The starting design was a 72-residue minibinder directed against a Rossmann fold domain-containing protein from Erythrobacter.

Target sequence: MAEQVVQTIGDLHESSLAAAKAFFDDHYDRTLELLGGENVKSLVIALPAAGPDHDDWRRTLARDLARAQTPKRVNVMGASNPDAAQEMLTYLRNAPGVTGQYLAAHE

Starting binder sequence: MFLSYQKKYDKKKLPEFEKVFKEFAKKYGIKIKKREGKFLEIEMDFPESYTELEAVKIQNELAEALKKILSQ

The two are predicted to dock like this:
Amino acid sequence: MAEQVVQTIGDLHESSLAAAKAFFDDHYDRTLELLGGENVKSLVIALPAAGPDHDDWRRTLARDLARAQTPKRVNVMGASNPDAAQEMLTYLRNAPGVTGQYLAAHE
Amino acid sequence: MFLSYQKKYDKKKLPEFEKVFKEFAKKYGIKIKKREGKFLEIEMDFPESYTELEAVKIQNELAEALKKILSQ
């Protein structure tokens, strides 16, 4: 399995609180399984692009997972299109000190 | 590069999805595995010759094909 794994979640709720609840109810266990992969050193959780009202829970998710999974890196991104997603993934691959961050395409 | 794509699905559409997976695997020379559950997970393992841009665009193309099937 590759050193950097991307978990793309295609569907979440529009509401910030509902999306956060849905992530933990439906996807969190799989996130932990992917992080447990033998050669995995970096996980990126790719969520649907969302407005700023989602920033706090996404940042907290990234920070808490990164702290819990040290020395593996965990970052979260919200990209609206493939070019933005690729740019973020390239940045994360080439920045080994970056962990616990939320990268938003709207910034 | 290893990409996991997780999507809500209609179980009745699985045969159409599997046709898409087989076509993509042949067309791009990649290994595609599905995991069924509350969500369908599609795992794509890309050879080292693929760039991140190519891999992401292929995942987006797959996602669009599945969305089209689900809208029918």

All structures and binding outcomes described here were computed, and none was measured. The binder's first strand, from Phe2 to Gln6, paired through backbone hydrogen bonds with target Val6, Thr8 and Gly10. Binder Arg35, Lys38, Glu41 and Glu43 formed salt bridges with a target helix bearing Asp26, Arg30 and Glu33. The binder's second helix lay against another target helix, from Pro82 to Arg93. Each new design was made from the working design, the best so far, and compared with it.

Versus the starting design, glutamine in place of Phe2 with histidine in place of Glu52 was predicted to bind far worse. Gln2 kept the backbone pairing but lost the ring's packing on target Met1 and Val5. His52 still hydrogen-bonded to target Arg93, but gave up the salt bridge and the contacts with Leu89 and Thr90. Either loss could have been responsible.

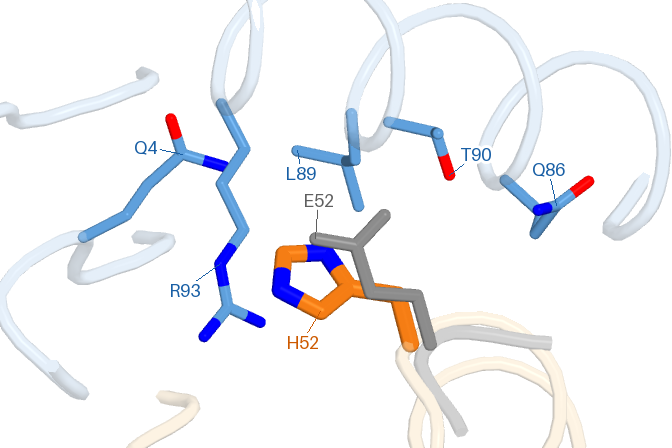
Histidine in place of Glu52 near target Leu89, Thr90 and Arg93, with the old side chain gray, the new one orange and target residues blue. Only one of the repeated predictions is pictured each time, with dashes for its possible hydrogen bonds; a bond that most other predictions lack is treated as absent in the text.

The binder with serine in place of Tyr5, glutamate in place of Arg35 and phenylalanine in place of Val56 was expected to underperform the working design by a wide margin. It could not be placed reliably on the target. Originally, Tyr5 had covered target Thr8 and Gly10, Arg35 had paired with Glu33, and Val56 had rested on Pro82. The effects could not be separated.

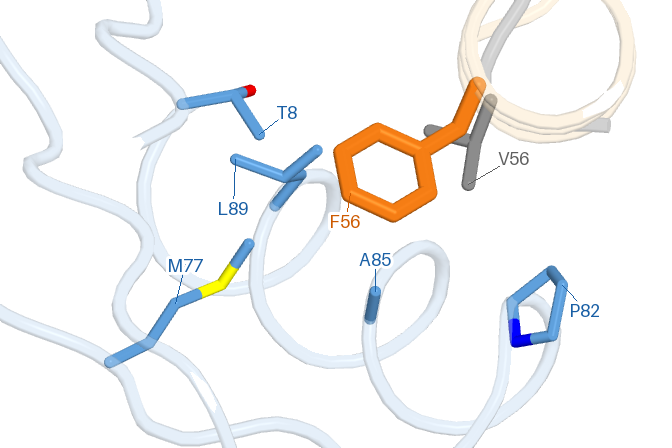
Phenylalanine in place of Val56, with target Pro82, Ala85 and Leu89.

With phenylalanine in place of Gln6, the modelled binder appeared to fall far short of the working design, and its position was again uncertain. Gln6 had sat within the paired strand and hydrogen-bonded to target His27. A rigid ring cannot replace that bond and may have been too bulky for the site.

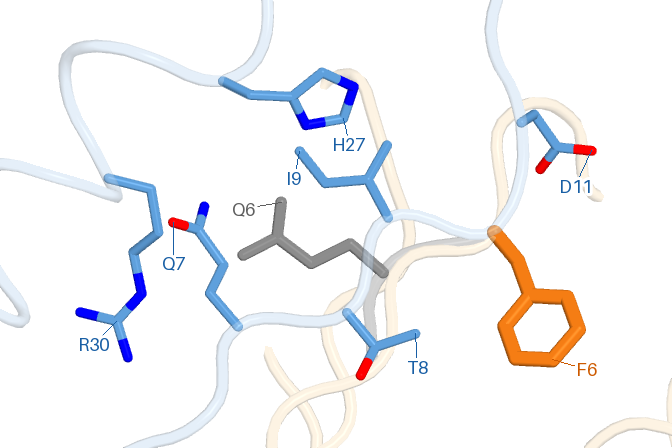
Phenylalanine in place of Gln6, laid onto the earlier pose, with target Gln7, His27 and Arg30.

For the binder carrying aspartate in place of Ser4, predicted association was disfavored relative to the working design. Asp4 kept the strand pairing and even added a salt bridge to target Arg30, while binder Arg35 and Asn60 lost packing contacts. Its carboxylate also lay against target Leu34, so the cost of shielding a charge from water may have outweighed the new ion pair.

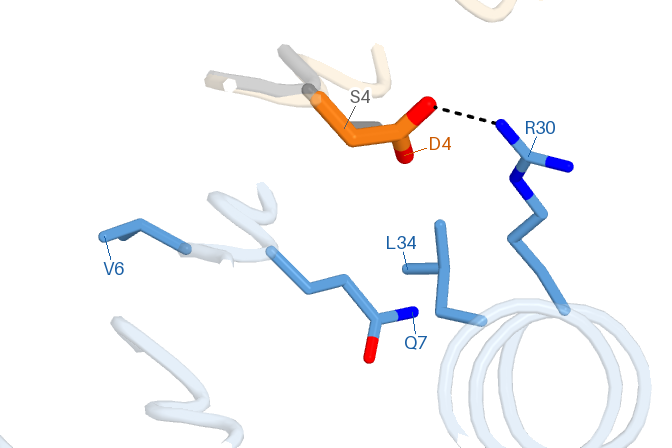
Aspartate in place of Ser4, with target Arg30 and Leu34.

Methionine in place of Gln6, together with aspartate in place of both Lys38 and Glu52, amounted to a large loss in predicted binding. No dependable arrangement of the complex emerged. Plausible causes included removing the polar group that met target His27, turning the partner of Asp26 into a like charge, and shortening the side chain that reached Arg93.

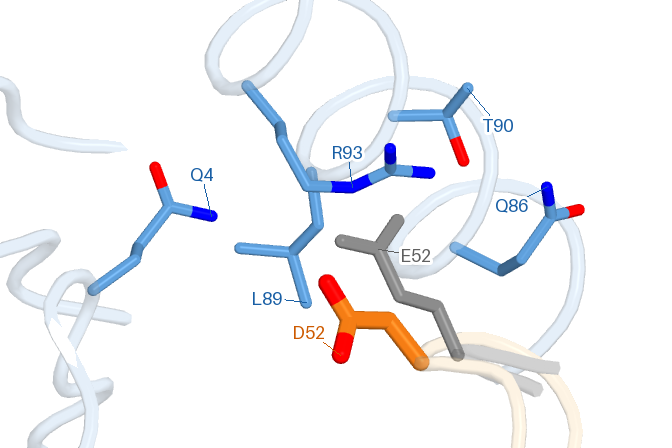
Aspartate in place of Glu52, laid onto the earlier pose, with target Leu89, Thr90 and Arg93.

Against the working design, tryptophan in place of Glu41 was computed to bind far worse. Glu41, on the binder's third strand, had formed a salt bridge with target Arg30. The variant had no well-defined binding position, suggesting that a large neutral ring did not suit this charged patch.

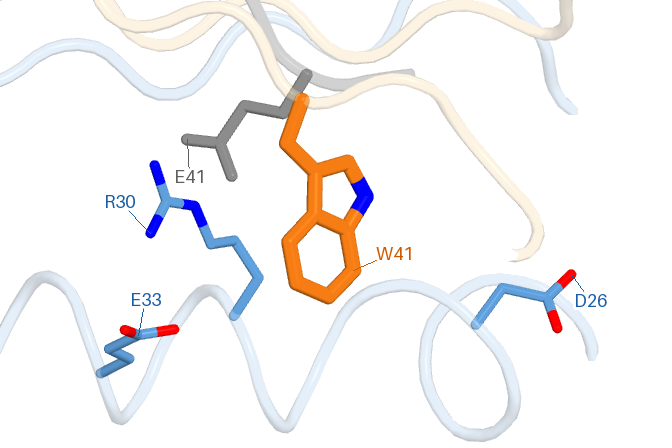
Tryptophan in place of Glu41, with target Asp26, Arg30 and Glu33.

The binder with aspartate in place of Glu41 was predicted to outbind the working design. The shorter acid kept both the salt bridge and the packing with target Arg30. Nearby, binder Ser4 came against Leu34, Gln6 gained contacts with Gln7 and His27, and Arg35 no longer pressed on the like-charged Arg30. The smaller side chain may have let this region settle more closely. This became the working design.

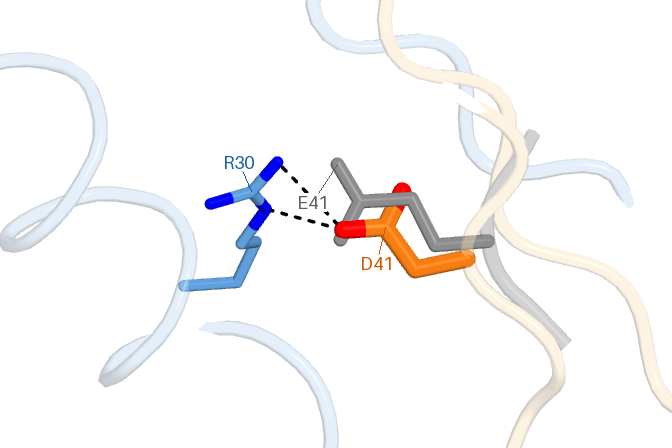
Aspartate in place of Glu41, with target Arg30.

With tyrosine in place of Ser4 and glutamate in place of Asp41, the binder appeared far weaker than the working design in the prediction. The first strand slipped by one residue: binder Met1 took over the pairing with target Val6, and Tyr4 lay on Thr8 and Gly10. The ring probably did not fit beside target Leu34, although the return to Glu41 also undid the earlier gain.

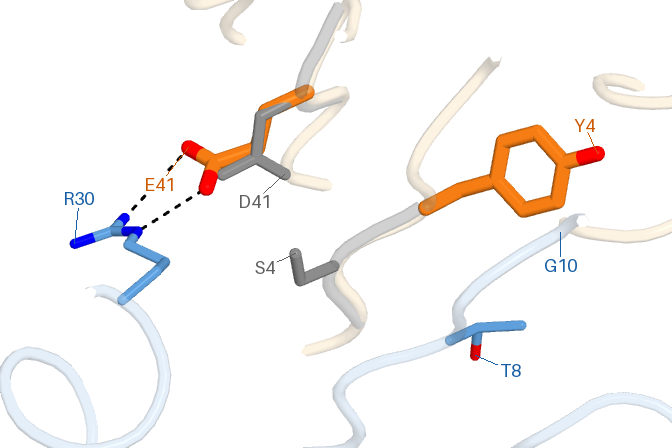
Tyrosine in place of Ser4 and glutamate in place of Asp41, with the old binder laid onto the new pose beside target Thr8, Gly10 and Arg30.

For the binder carrying isoleucine in place of Glu52 and aspartate in place of Asn60, computed association was favored over the working design. Ile52 gave up the glutamate's hydrogen bonds and salt bridge but packed along target Gln86, Leu89, Thr90 and Arg93, whose carbon-rich portions could suit a nonpolar side chain. Asp60 touched target Pro82 as asparagine had, and binder Lys57 joined it there. Both substitutions were carried forward.

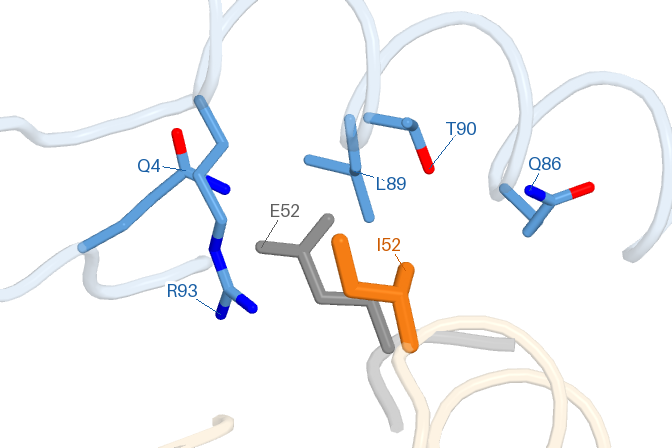
Isoleucine in place of Glu52, with target Gln86, Leu89, Thr90 and Arg93.

Isoleucine in place of Phe2 with valine in place of Phe39 made little difference to predicted binding. Ile2 kept the backbone pairing but left target Val5, while Val39, in a loop, touched His27 but not Asp26. Binder Lys38 also lost its salt bridge to Asp26, and Ser4 its contact with Leu34. Neither ring seemed essential, and the working design was unchanged.

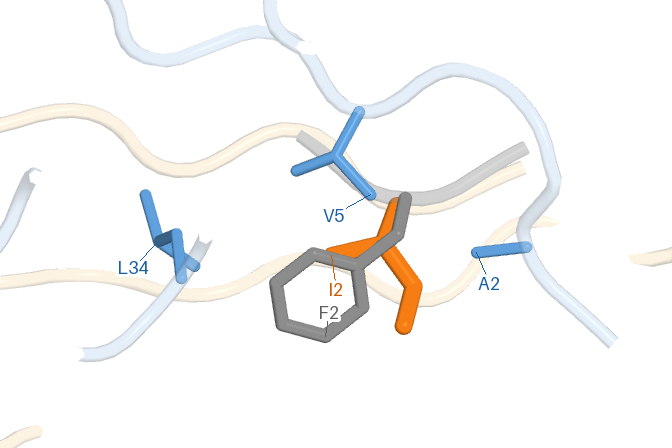
Isoleucine in place of Phe2, with target Ala2, Val5 and Leu34.

Versus the working design, isoleucine in place of Phe2, valine in place of Ser4 and valine in place of Phe39 were together predicted to bind better. Only Val4 distinguished this design from the preceding one, so it accounted for the gain in this background. Valine favors strands and offered target Leu34 a compact nonpolar partner. Ile2 now packed on target Ala2 and Val5, and Val39 on Asp26 and His27. All three substitutions entered the working design.

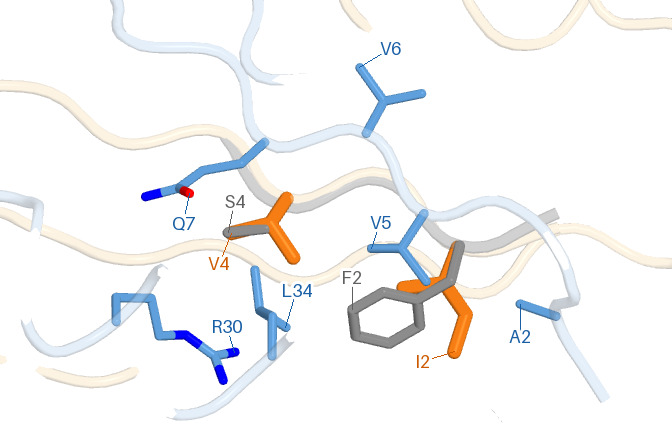
Valine in place of Ser4 and isoleucine in place of Phe2, with target Ala2, Val5 and Leu34.

The binder with serine in place of Val4, isoleucine in place of Leu14 and glutamate in place of Ile52 was expected to underperform the working design greatly. Ser4 lost target Leu34, and Glu52 regained the Arg93 salt bridge but lost Gln86 and Thr90. Position 14, in the first helix, made no lasting contact with the target, so the lost nonpolar packing was the likelier cause.

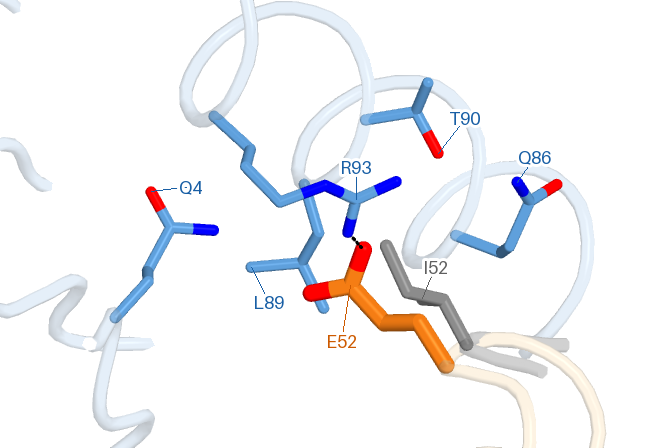
Glutamate in place of Ile52, with target Gln86, Leu89, Thr90 and Arg93.

With alanine in place of Ile2, serine in place of Val4 and glutamate in place of Asp41, the modelled binder appeared to underperform the working design. The strand remained paired but lost its packing on target Ala2, Val5 and Leu34. Glu41 held its salt bridge, yet binder Gln6 drew away from His27 and Arg30, and Arg35 again pressed on Arg30, largely reversing the changes seen with Asp41.

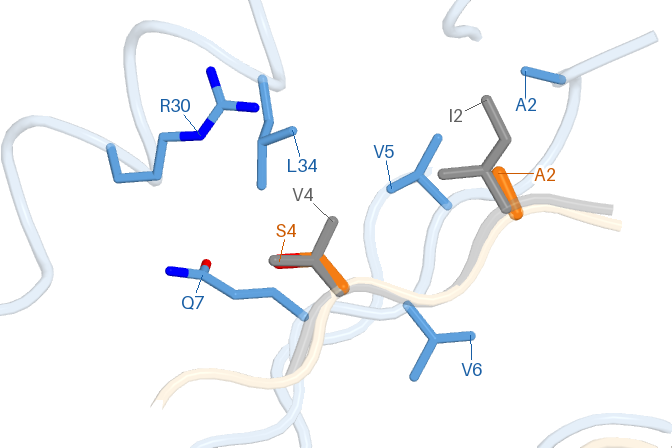
Serine in place of Val4 and alanine in place of Ile2, with target Ala2, Val5 and Leu34.

For the binder carrying asparagine in place of Asp60, predicted association was on par with the working design. Both residues packed on target Pro82, and the charge seemed to matter little. This pointed to Ile52 as the source of the earlier joint gain. Asp60 was retained.

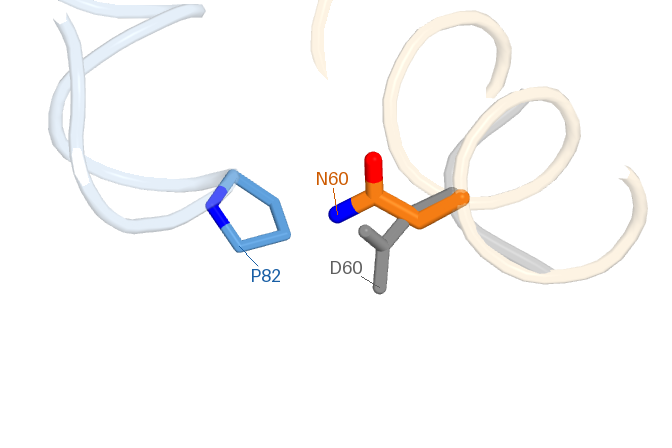
Asparagine in place of Asp60, with target Pro82.

Isoleucine in place of Lys7, asparagine in place of Val39 and glutamate in place of Ile52 represented a loss for predicted binding. Ile7 only grazed target Asp11, where lysine had formed a salt bridge, and binder Lys8 lost its backbone hydrogen bond there. Asn39 left target Asp26, and Glu52 again covered less of the helix. New salt bridges from binder Lys38 and Lys57 evidently did not compensate.

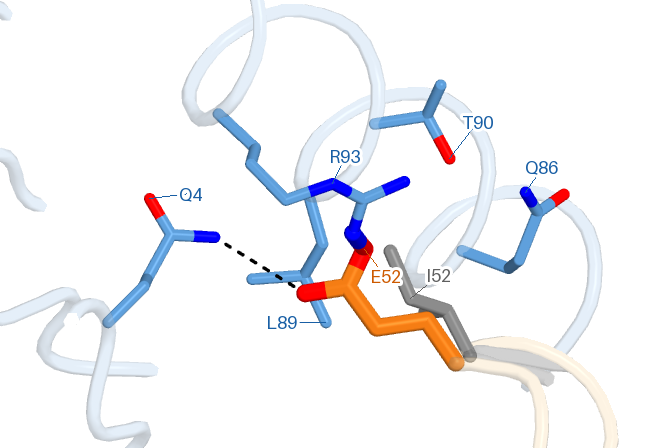
Glutamate in place of Ile52, with target Gln86, Leu89, Thr90 and Arg93.

Relative to the working design, serine in place of Tyr5, asparagine in place of Lys8 and methionine in place of Asp60 were computed to bind far worse. The strand shifted register, with Ser5 taking the backbone bonds to target Thr8 and Gly10 normally made by Gln6. Asn8 lost target Asp11, while Met60 touched Asn81 and Pro82. Tyr5 and Lys8 may have helped hold the strand in position.

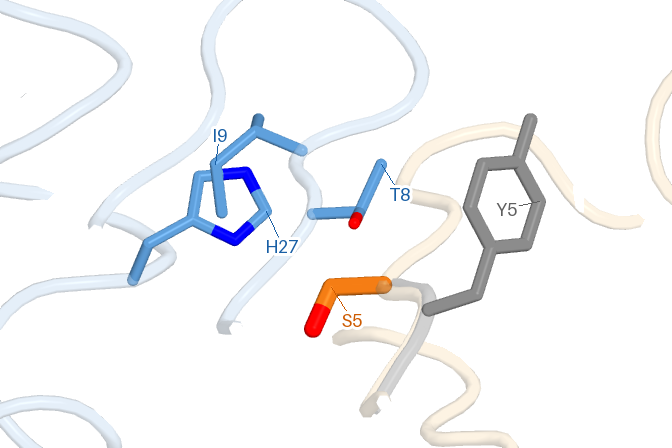
Serine in place of Tyr5, with the old binder laid onto the new pose beside target Thr8, Ile9 and His27.

The binder with isoleucine in place of Leu14, leucine in place of Val56 and arginine in place of Lys57 was predicted to match the working design. Ile14 stayed off the interface, Leu56 extended beyond target Pro82 to Ala85, Gln86 and Leu89, and Arg57 formed a salt bridge with Asp83. Binder Ile52 lost Thr90, but the contacts did not clearly explain why these additions brought no gain. The substitutions were not kept.

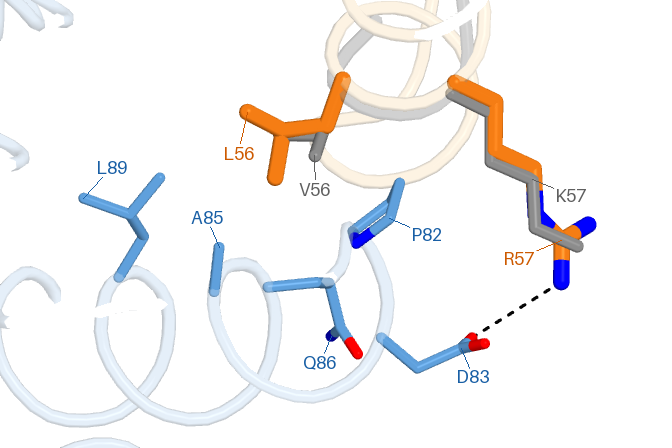
Leucine in place of Val56 and arginine in place of Lys57, with target Pro82, Asp83, Ala85, Gln86 and Leu89.

With aspartate in place of Ile2, histidine in place of Val4 and tyrosine in place of Gln59, the binder appeared to trail the working design by far in predicted binding. It moved to a different pose, with Asp2 at target Asp56, His4 at Ser16 and Leu17, and Tyr59 on Leu17 and Lys21. Losing the strand's nonpolar side chains and the hydrogen bond from Gln59 to target Thr8 probably undermined the original arrangement.

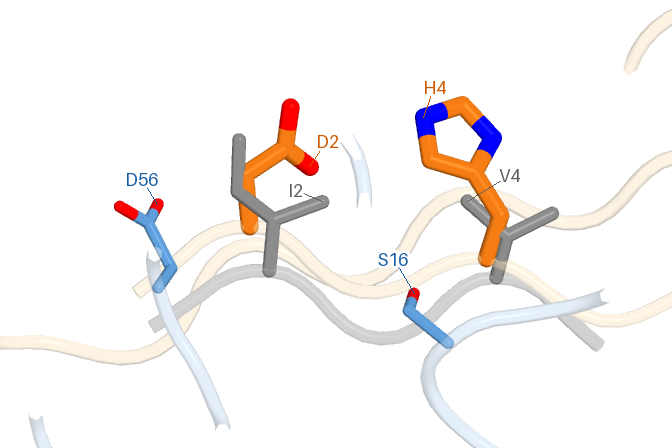
Histidine in place of Val4 and aspartate in place of Ile2, with the old binder laid onto the new pose beside target Ser16 and Asp56.

The best design overall carried Ile2, Val4, Val39, Asp41, Ile52 and Asp60. It was predicted to bind far better than the starting design, and its interface was modelled with confidence.

Final binder sequence: MILVYQKKYDKKKLPEFEKVFKEFAKKYGIKIKKREGKVLDIEMDFPESYTILEAVKIQDELAEALKKILSQ

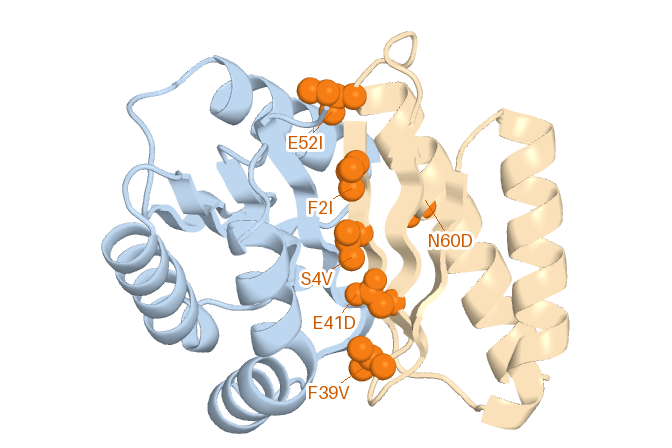
The final complex, with the target pale blue, the binder pale orange and side chains that differ from the start as orange spheres.

The predictions favored a binder strand paired in register with target Val6, Thr8 and Gly10. Along it, they favored a compact nonpolar residue at position 4 against Leu34, a polar glutamine at position 6 beside His27, and a sizeable nonpolar residue at position 2. Tyr5, Lys7 and Lys8 appeared worth keeping, although none was changed alone. Target Arg30 was best met by a short acid at binder position 41, alongside Glu43, and the surface from Gln86 to Arg93 by isoleucine at position 52. Binder positions 39, 56, 57 and 60 accepted some variation.

The predictions disfavored large rings at binder positions 6 and 41, aspartate at position 4, and combinations that put a ring at position 4 or removed Tyr5. Added salt bridges did not reliably help, whereas nonpolar packing on target Leu34 and around Leu89 accompanied predicted gains.